Minibinder designs against a Defluviimonas Hint domain protein

The target was a Hedgehog/Intein (Hint) domain-containing protein from Defluviimonas.

Target sequence: MNDEHILSAVVEALSKSEAKAPPAPSKPERPRRSVEWTIGGFCDDARVTTSFGELPIQALRRRDPLRTVEGPLARVERVDRIQLDEAFLEQNPDAQPVRIQAGALGPNRPKTDVLVSPHQAVGVGQYGNDFRRARDLLDRPGVVRQPALGLSYYVFQCEAPATVEVEGLSIHVSP

Starting binder: MRLRIEIERDPAGRIEALELYRRYDDEPDETPVASVERQEGDSDPELFARIFRYFAALYPEEVRRALQ

Folding the sequences together gives this model.
């Protein structure tokens, strides 16, 4: 009688053990993708040059007046936010940001280190008017991929075509 | 994987923003991945076109399969 109760408890424990699924991996494996990343933008804390000073890009709002190379102010028309978590970045390593060290593209270009989408075109050259995607600058000192565990790209456009500055880097914006 | 577009409306019922969420089947929580806000003069179809362009850039295989 007591032996049968002990055996029943053992069978129940073994059944619970056998019924348990194998422990799920703490993070599932997902296939990598080879598709080229096609969204521009800057990560948090990159500052946009406005008529009232330097504004972190995450604080940028519609109607903010931006200084332009052309002279007239350009008002922000829209700001979009793309959030990439660790799972996405593991599957899509081409979306990982490029870090451009302060001064890597010329004096005060950028003014401070920036994290930027590899697709984002920025002005280079003597006058900052030769536009190249950040991924195409990786052969330069101070320009490297900097993998992140998560990030946001902020993408903004203005009411009319213009050249504005983010940390002293020229970028094109349009409606 | 599940993809969901959330529509935010102002008190007058106009679409003010669209947000794209993703949830993996093996995870309990959704993750926001893109947001677009109405700009002055936007029609509802223009807002949807913008979020769908981000959707297509983020998940091109999923879009391709849905169009077949």

All structures here were predicted, and the binding outcomes were computed from them rather than measured.

Design 1 made P32L and Y54T in the starting binder, the first incumbent (the best design so far). P32 had rested on target Q83, while Y54 packed against target I39, D80 and I82 and hydrogen-bonded to D80. The pair was expected to reduce affinity sharply. No reliable pose emerged, possibly because threonine is too short to replace the tyrosine ring.

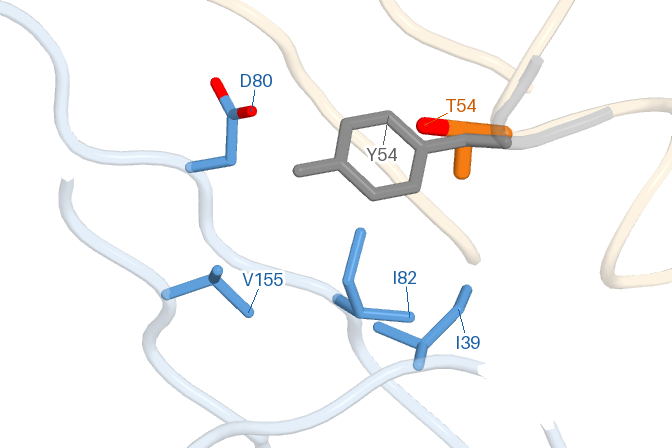
Y54T near target I39, D80 and I82, with the old side chain gray, the new one orange and target residues blue. In every panel, a dashed line is a polar contact in that particular model; the text goes by what most predictions agree on, which may be fewer bonds.

Design 2 made the loop substitutions Y24R and D26G. Y24 had touched target R30, A87 and Q91, and D26 had contacted target P28 and formed a salt bridge with R30. Affinity was expected to fall. R24 paired with target D85 and kept A87, but G26 made no lasting contact. Glycine may also have loosened the loop.

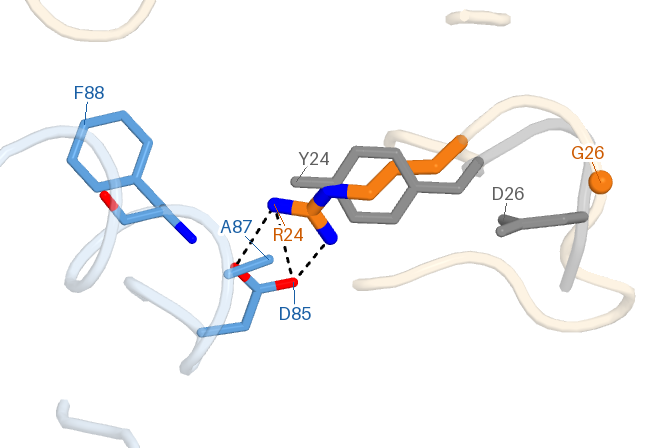
Y24R and D26G near target D85, A87 and F88, with the old binder overlaid on the new pose.

Design 3 combined L3F, at a strand position without steady target contact, and V36I, where valine lay against target D80. It was expected to enhance affinity and became the incumbent. I36 stayed on D80, F3 made no steady contact, and binder L58 gained target I82 as the pose shifted. Larger hydrophobic side chains may have improved the fit.

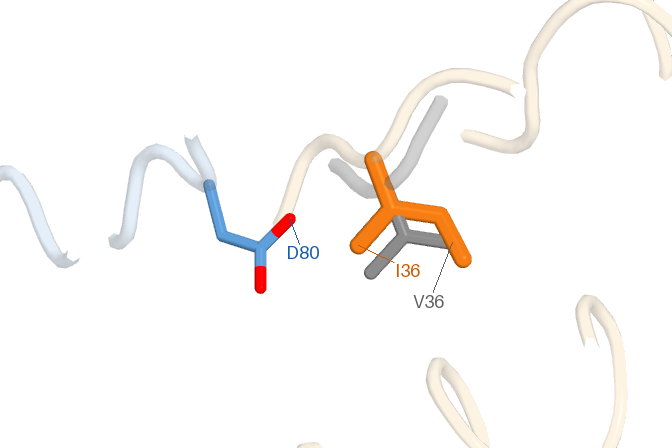
V36I beside target D80.

Design 4 tried P32Q and Y54D, replacing the proline on target Q83 and the tyrosine on target I39, D80 and I82. A large reduction in affinity was expected. Q32 hydrogen-bonded to Q83, but D54 lost I39 and put a negative charge near D80. Repulsion and poorer packing probably outweighed the new bond.

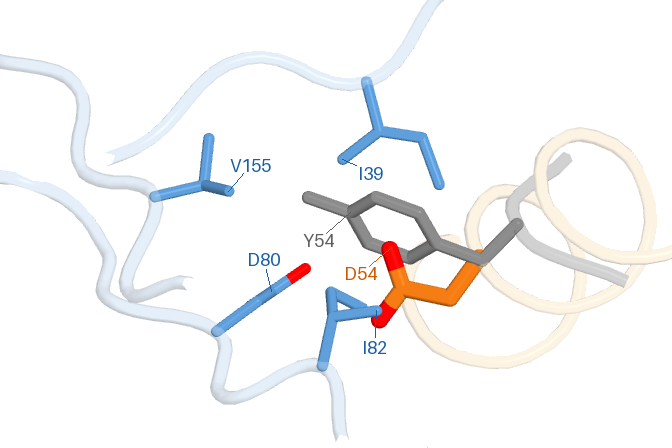
Y54D among target I39, D80 and I82.

Design 5 made R38A and E40D in a loop. R38 had grazed target R62, and E40 formed salt bridges with target R62 and R63. Expected affinity rose, making this the incumbent. D40 kept both bridges and A38 still brushed R62. Removing a positive charge near these arginines may have helped, as may the shorter acid.

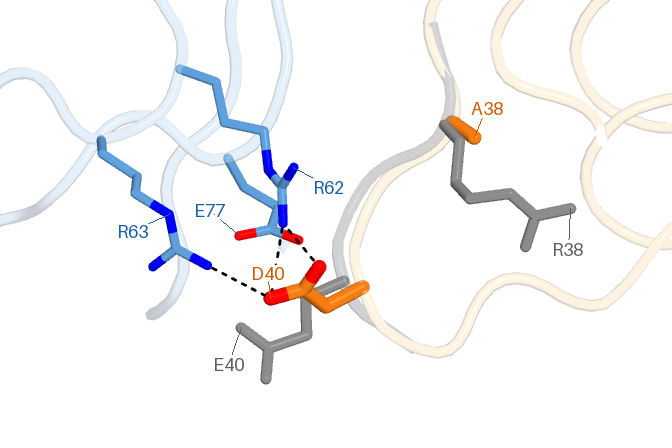
R38A and E40D near target R62, R63 and E77, with the old binder overlaid on the new pose.

Design 6 introduced R23M in a strand and V63A in a helix, where neither residue steadily touched the target. These were expected to reduce affinity greatly. The replacements made no steady contacts either, but the pose moved, binder Y24 lost its partners and binder D29 approached the like-charged target D85. The substitutions may have disturbed the binder's fold.

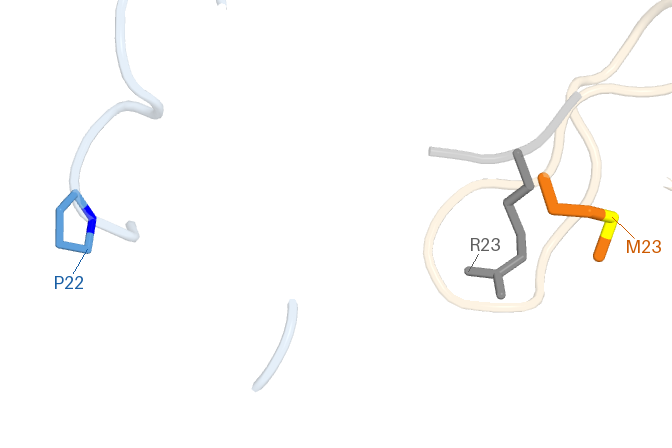
R23M near target P22.

Design 7 paired D26N with A34P. D26 had bridged to target R30, and A34, in the third strand, lightly touched target R81 and I82. Expected affinity dropped steeply, and the complex could not be modelled with confidence. Proline lacks a backbone NH and probably distorted the strand that pairs with the target, though asparagine also removed a charge.

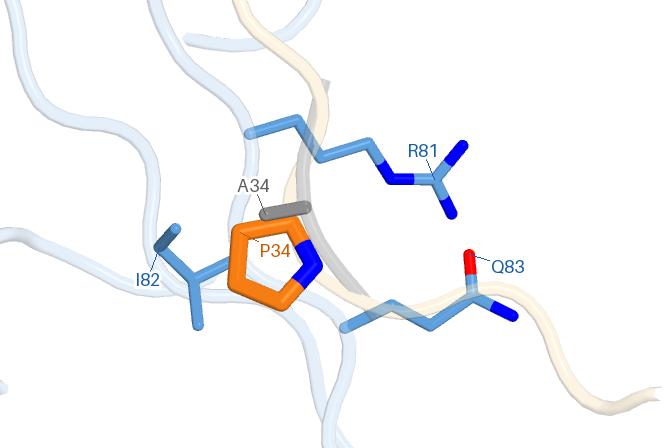
A34P near target R81, I82 and Q83, with the variant overlaid on the earlier pose.

Design 8 carried Y54F and E61G. Y54 packed on target I39, D80 and I82 and hydrogen-bonded to D80, while E61 grazed target R33. The result was a large expected loss of affinity. F54 kept the packing but lacked the hydrogen bond, and G61 lost contact. The hydroxyl may matter, although glycine could also have destabilized the second helix.

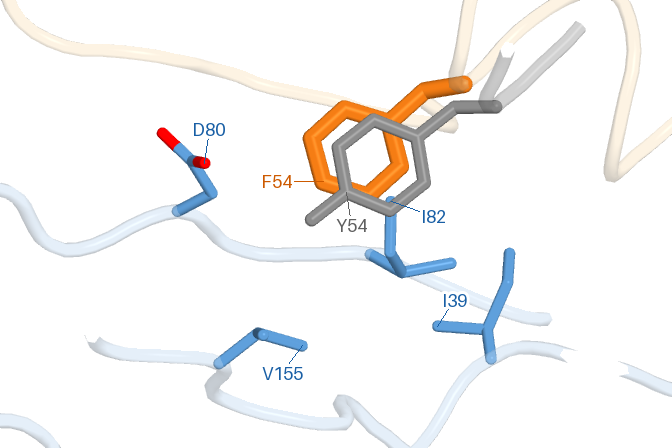
Y54F against target I39, D80 and I82.

Design 9 made the helix substitutions L58N and L67V. L58 had nestled among target W37, I39, I82 and F88, whereas L67 had no steady contact. Affinity was expected to be far weaker, and no dependable pose was found. A polar amide probably suited this hydrophobic patch poorly.

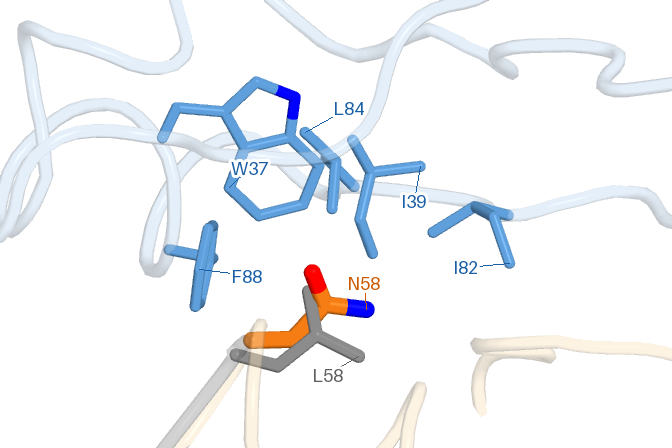
L58N among target W37, I39, I82 and F88.

Design 10 tested I36L and Q39H. I36 lay on target D80, and Q39 touched target E77 and hydrogen-bonded to target R78. Expected affinity was essentially unchanged, and the incumbent stayed. L36 kept D80, while H39 touched target R62 and hydrogen-bonded to E77 instead, apparently an even trade.

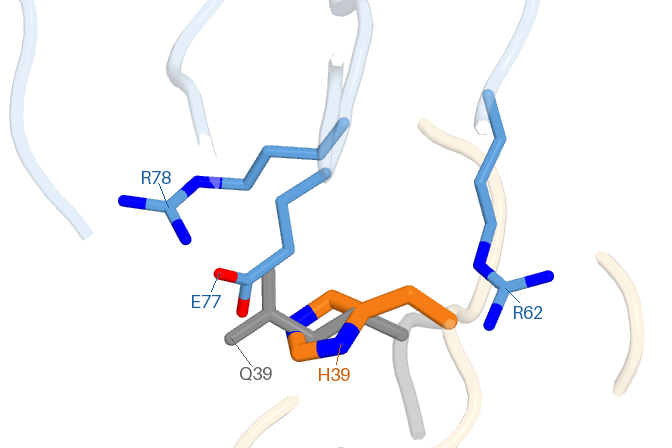
Q39H near target R62, E77 and R78.

Design 11 made D25Y, at a loop position without steady contact, and S35W, where serine hydrogen-bonded backbone to backbone with target R81. The combination was expected to reduce affinity. W35 kept that bond and Y25 found no partner. The pose shifted, perhaps to accommodate the added bulk, and binder Y24 and E62 lost their bonds to target Q91 and R33, respectively.

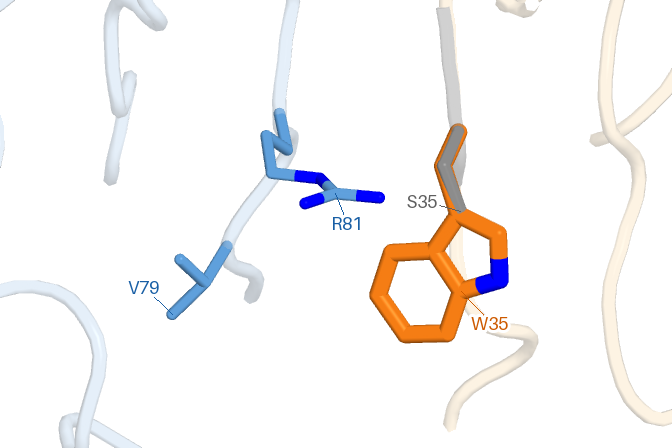
S35W near target V79 and R81, with the old binder overlaid on the new pose.

Design 12 combined R2L in the first strand with F52W in the first helix, both lacking steady target contact. Lower affinity was expected. Neither replacement gained a steady partner, but binder Y24 and D26 left target R30, and binder D40 neared the like-charged target E77. Tryptophan may have altered the binder's internal packing.

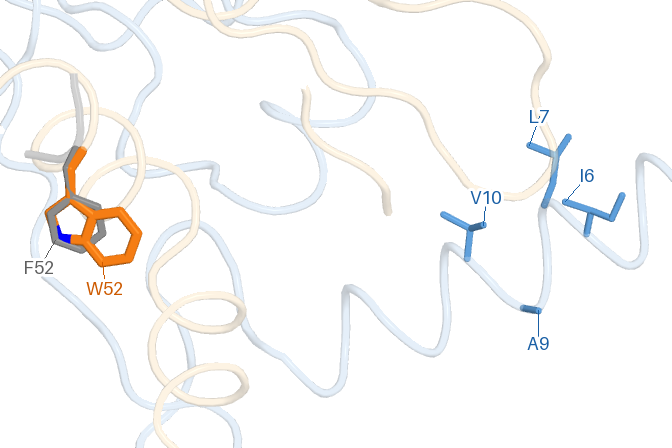
F52W near target I6, L7, A9 and V10.

Design 13 introduced D40Q and Y59W. D40 had bridged to target R62 and R63, and Y59 leaned on target F88. Together they were expected to reduce affinity severely. W59 still touched F88, but Q40 only skimmed R62. Losing the negative charge beside the arginines was the likelier cause.

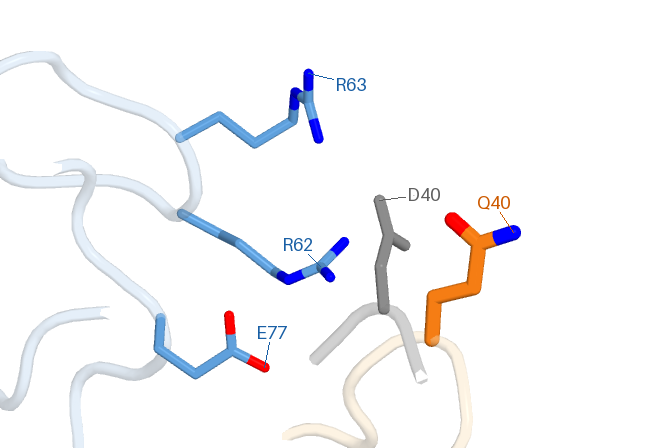
D40Q near target R62, R63 and E77.

Design 14 made M1A and D26I. M1 had brushed target R33, and D26 held the salt bridge to target R30. Expected affinity declined. A1 grazed target S17 and I26 had no steady contact. Binder R22 also lost its bridge to target D85, a loss that new packing on target L7 and S17 apparently did not offset.

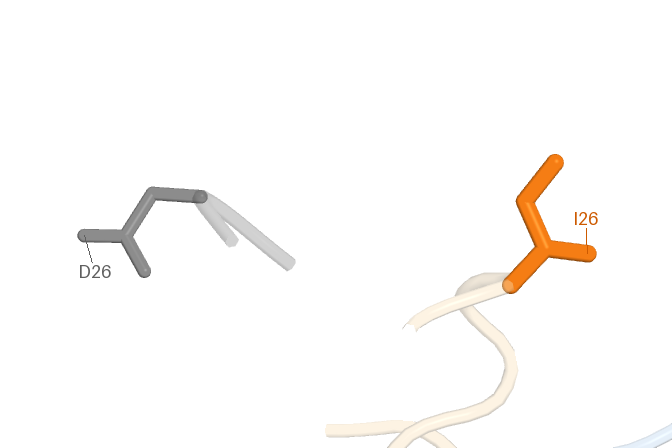
D26I, with the old binder overlaid on the new pose and no target residue close enough to draw.

Design 15 paired I7A in the first strand with F55Y in the first helix, neither in steady target contact. The pair was expected to enhance affinity and was carried forward. Neither new residue gained a steady contact, and binder Y24 and D26 lost target R30, with Y24 also losing target Q91. The contacts did not explain the gain.

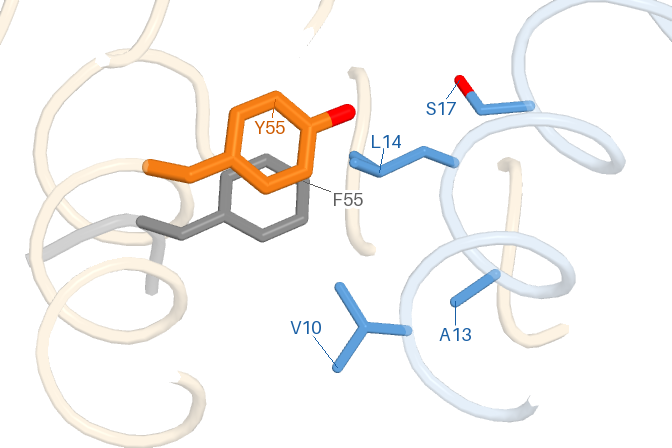
F55Y near target V10, A13, L14 and S17.

Design 16 made A17S, at a strand position without steady contact, and Q39A, where glutamine touched target E77 and hydrogen-bonded to target R78. Higher affinity was expected, so it replaced the incumbent. S17 made no steady contact, and A39 kept only E77. The hydrogen bond appeared dispensable, but the source of the gain was unclear.

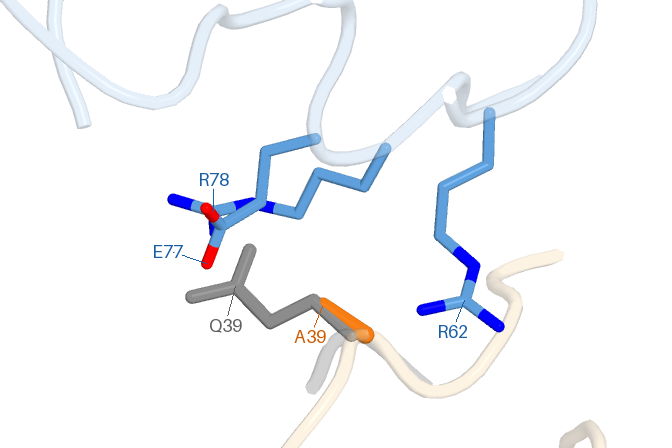
Q39A near target R62, E77 and R78.

Design 17 combined D26G and F52W, neither position having steady target contact in the incumbent. It was expected to reduce affinity. G26 still had no partner and W52 reached target L14, but binder T31 and P32 slipped off target D85 and Q83, respectively. Added loop flexibility or core bulk may have displaced the third strand.

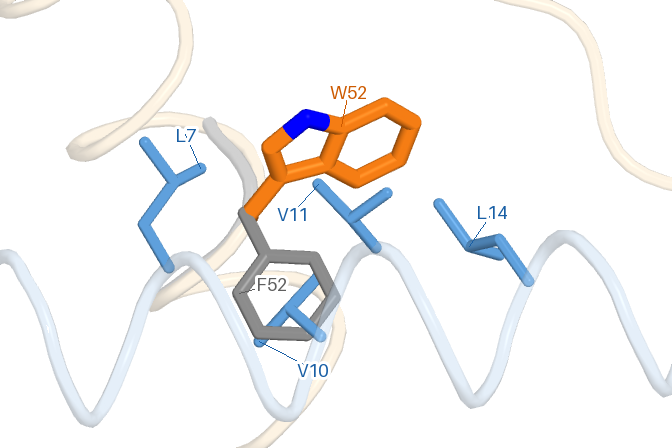
F52W near target L7, V10, V11 and L14.

Design 16 was the best overall, with a confidently modelled interface and far higher expected affinity than the start. It carried L3F, I7A, A17S, V36I, R38A, Q39A, E40D and F55Y.

Final binder: MRFRIEAERDPAGRIESLELYRRYDDEPDETPVASIEAADGDSDPELFARIFRYYAALYPEEVRRALQ

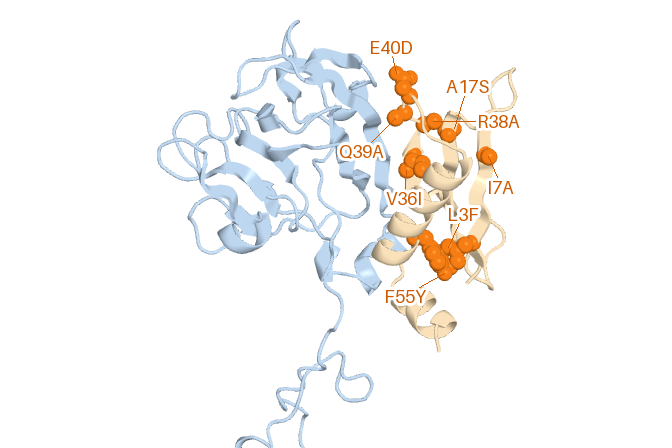
The final complex, with the target pale blue, the binder pale orange and side chains differing from the start as orange spheres.

The predictions favored a binder strand paired with the target's, through backbone hydrogen bonds from binder V33 and S35 to target Q83 and R81, with isoleucine or leucine at binder position 36 against target D80. They favored tyrosine at binder position 54, supplying both a ring and a hydroxyl, and leucine at 58 against target W37, I39 and F88. Target R62 and R63 were best met by an acid at binder position 40, with alanine at 38 and 39. Binder R22 bridged to target D85 but was never varied.

The predictions disfavored proline at binder position 34, a polar residue at 58, a neutral one at 40, tryptophan at 52, and every replacement tried for Y54 or D26, even after D26 had lost its salt bridge. Positions without target contact could not be assumed safe to change. Because substitutions always came in pairs, each single-position preference remained an inference.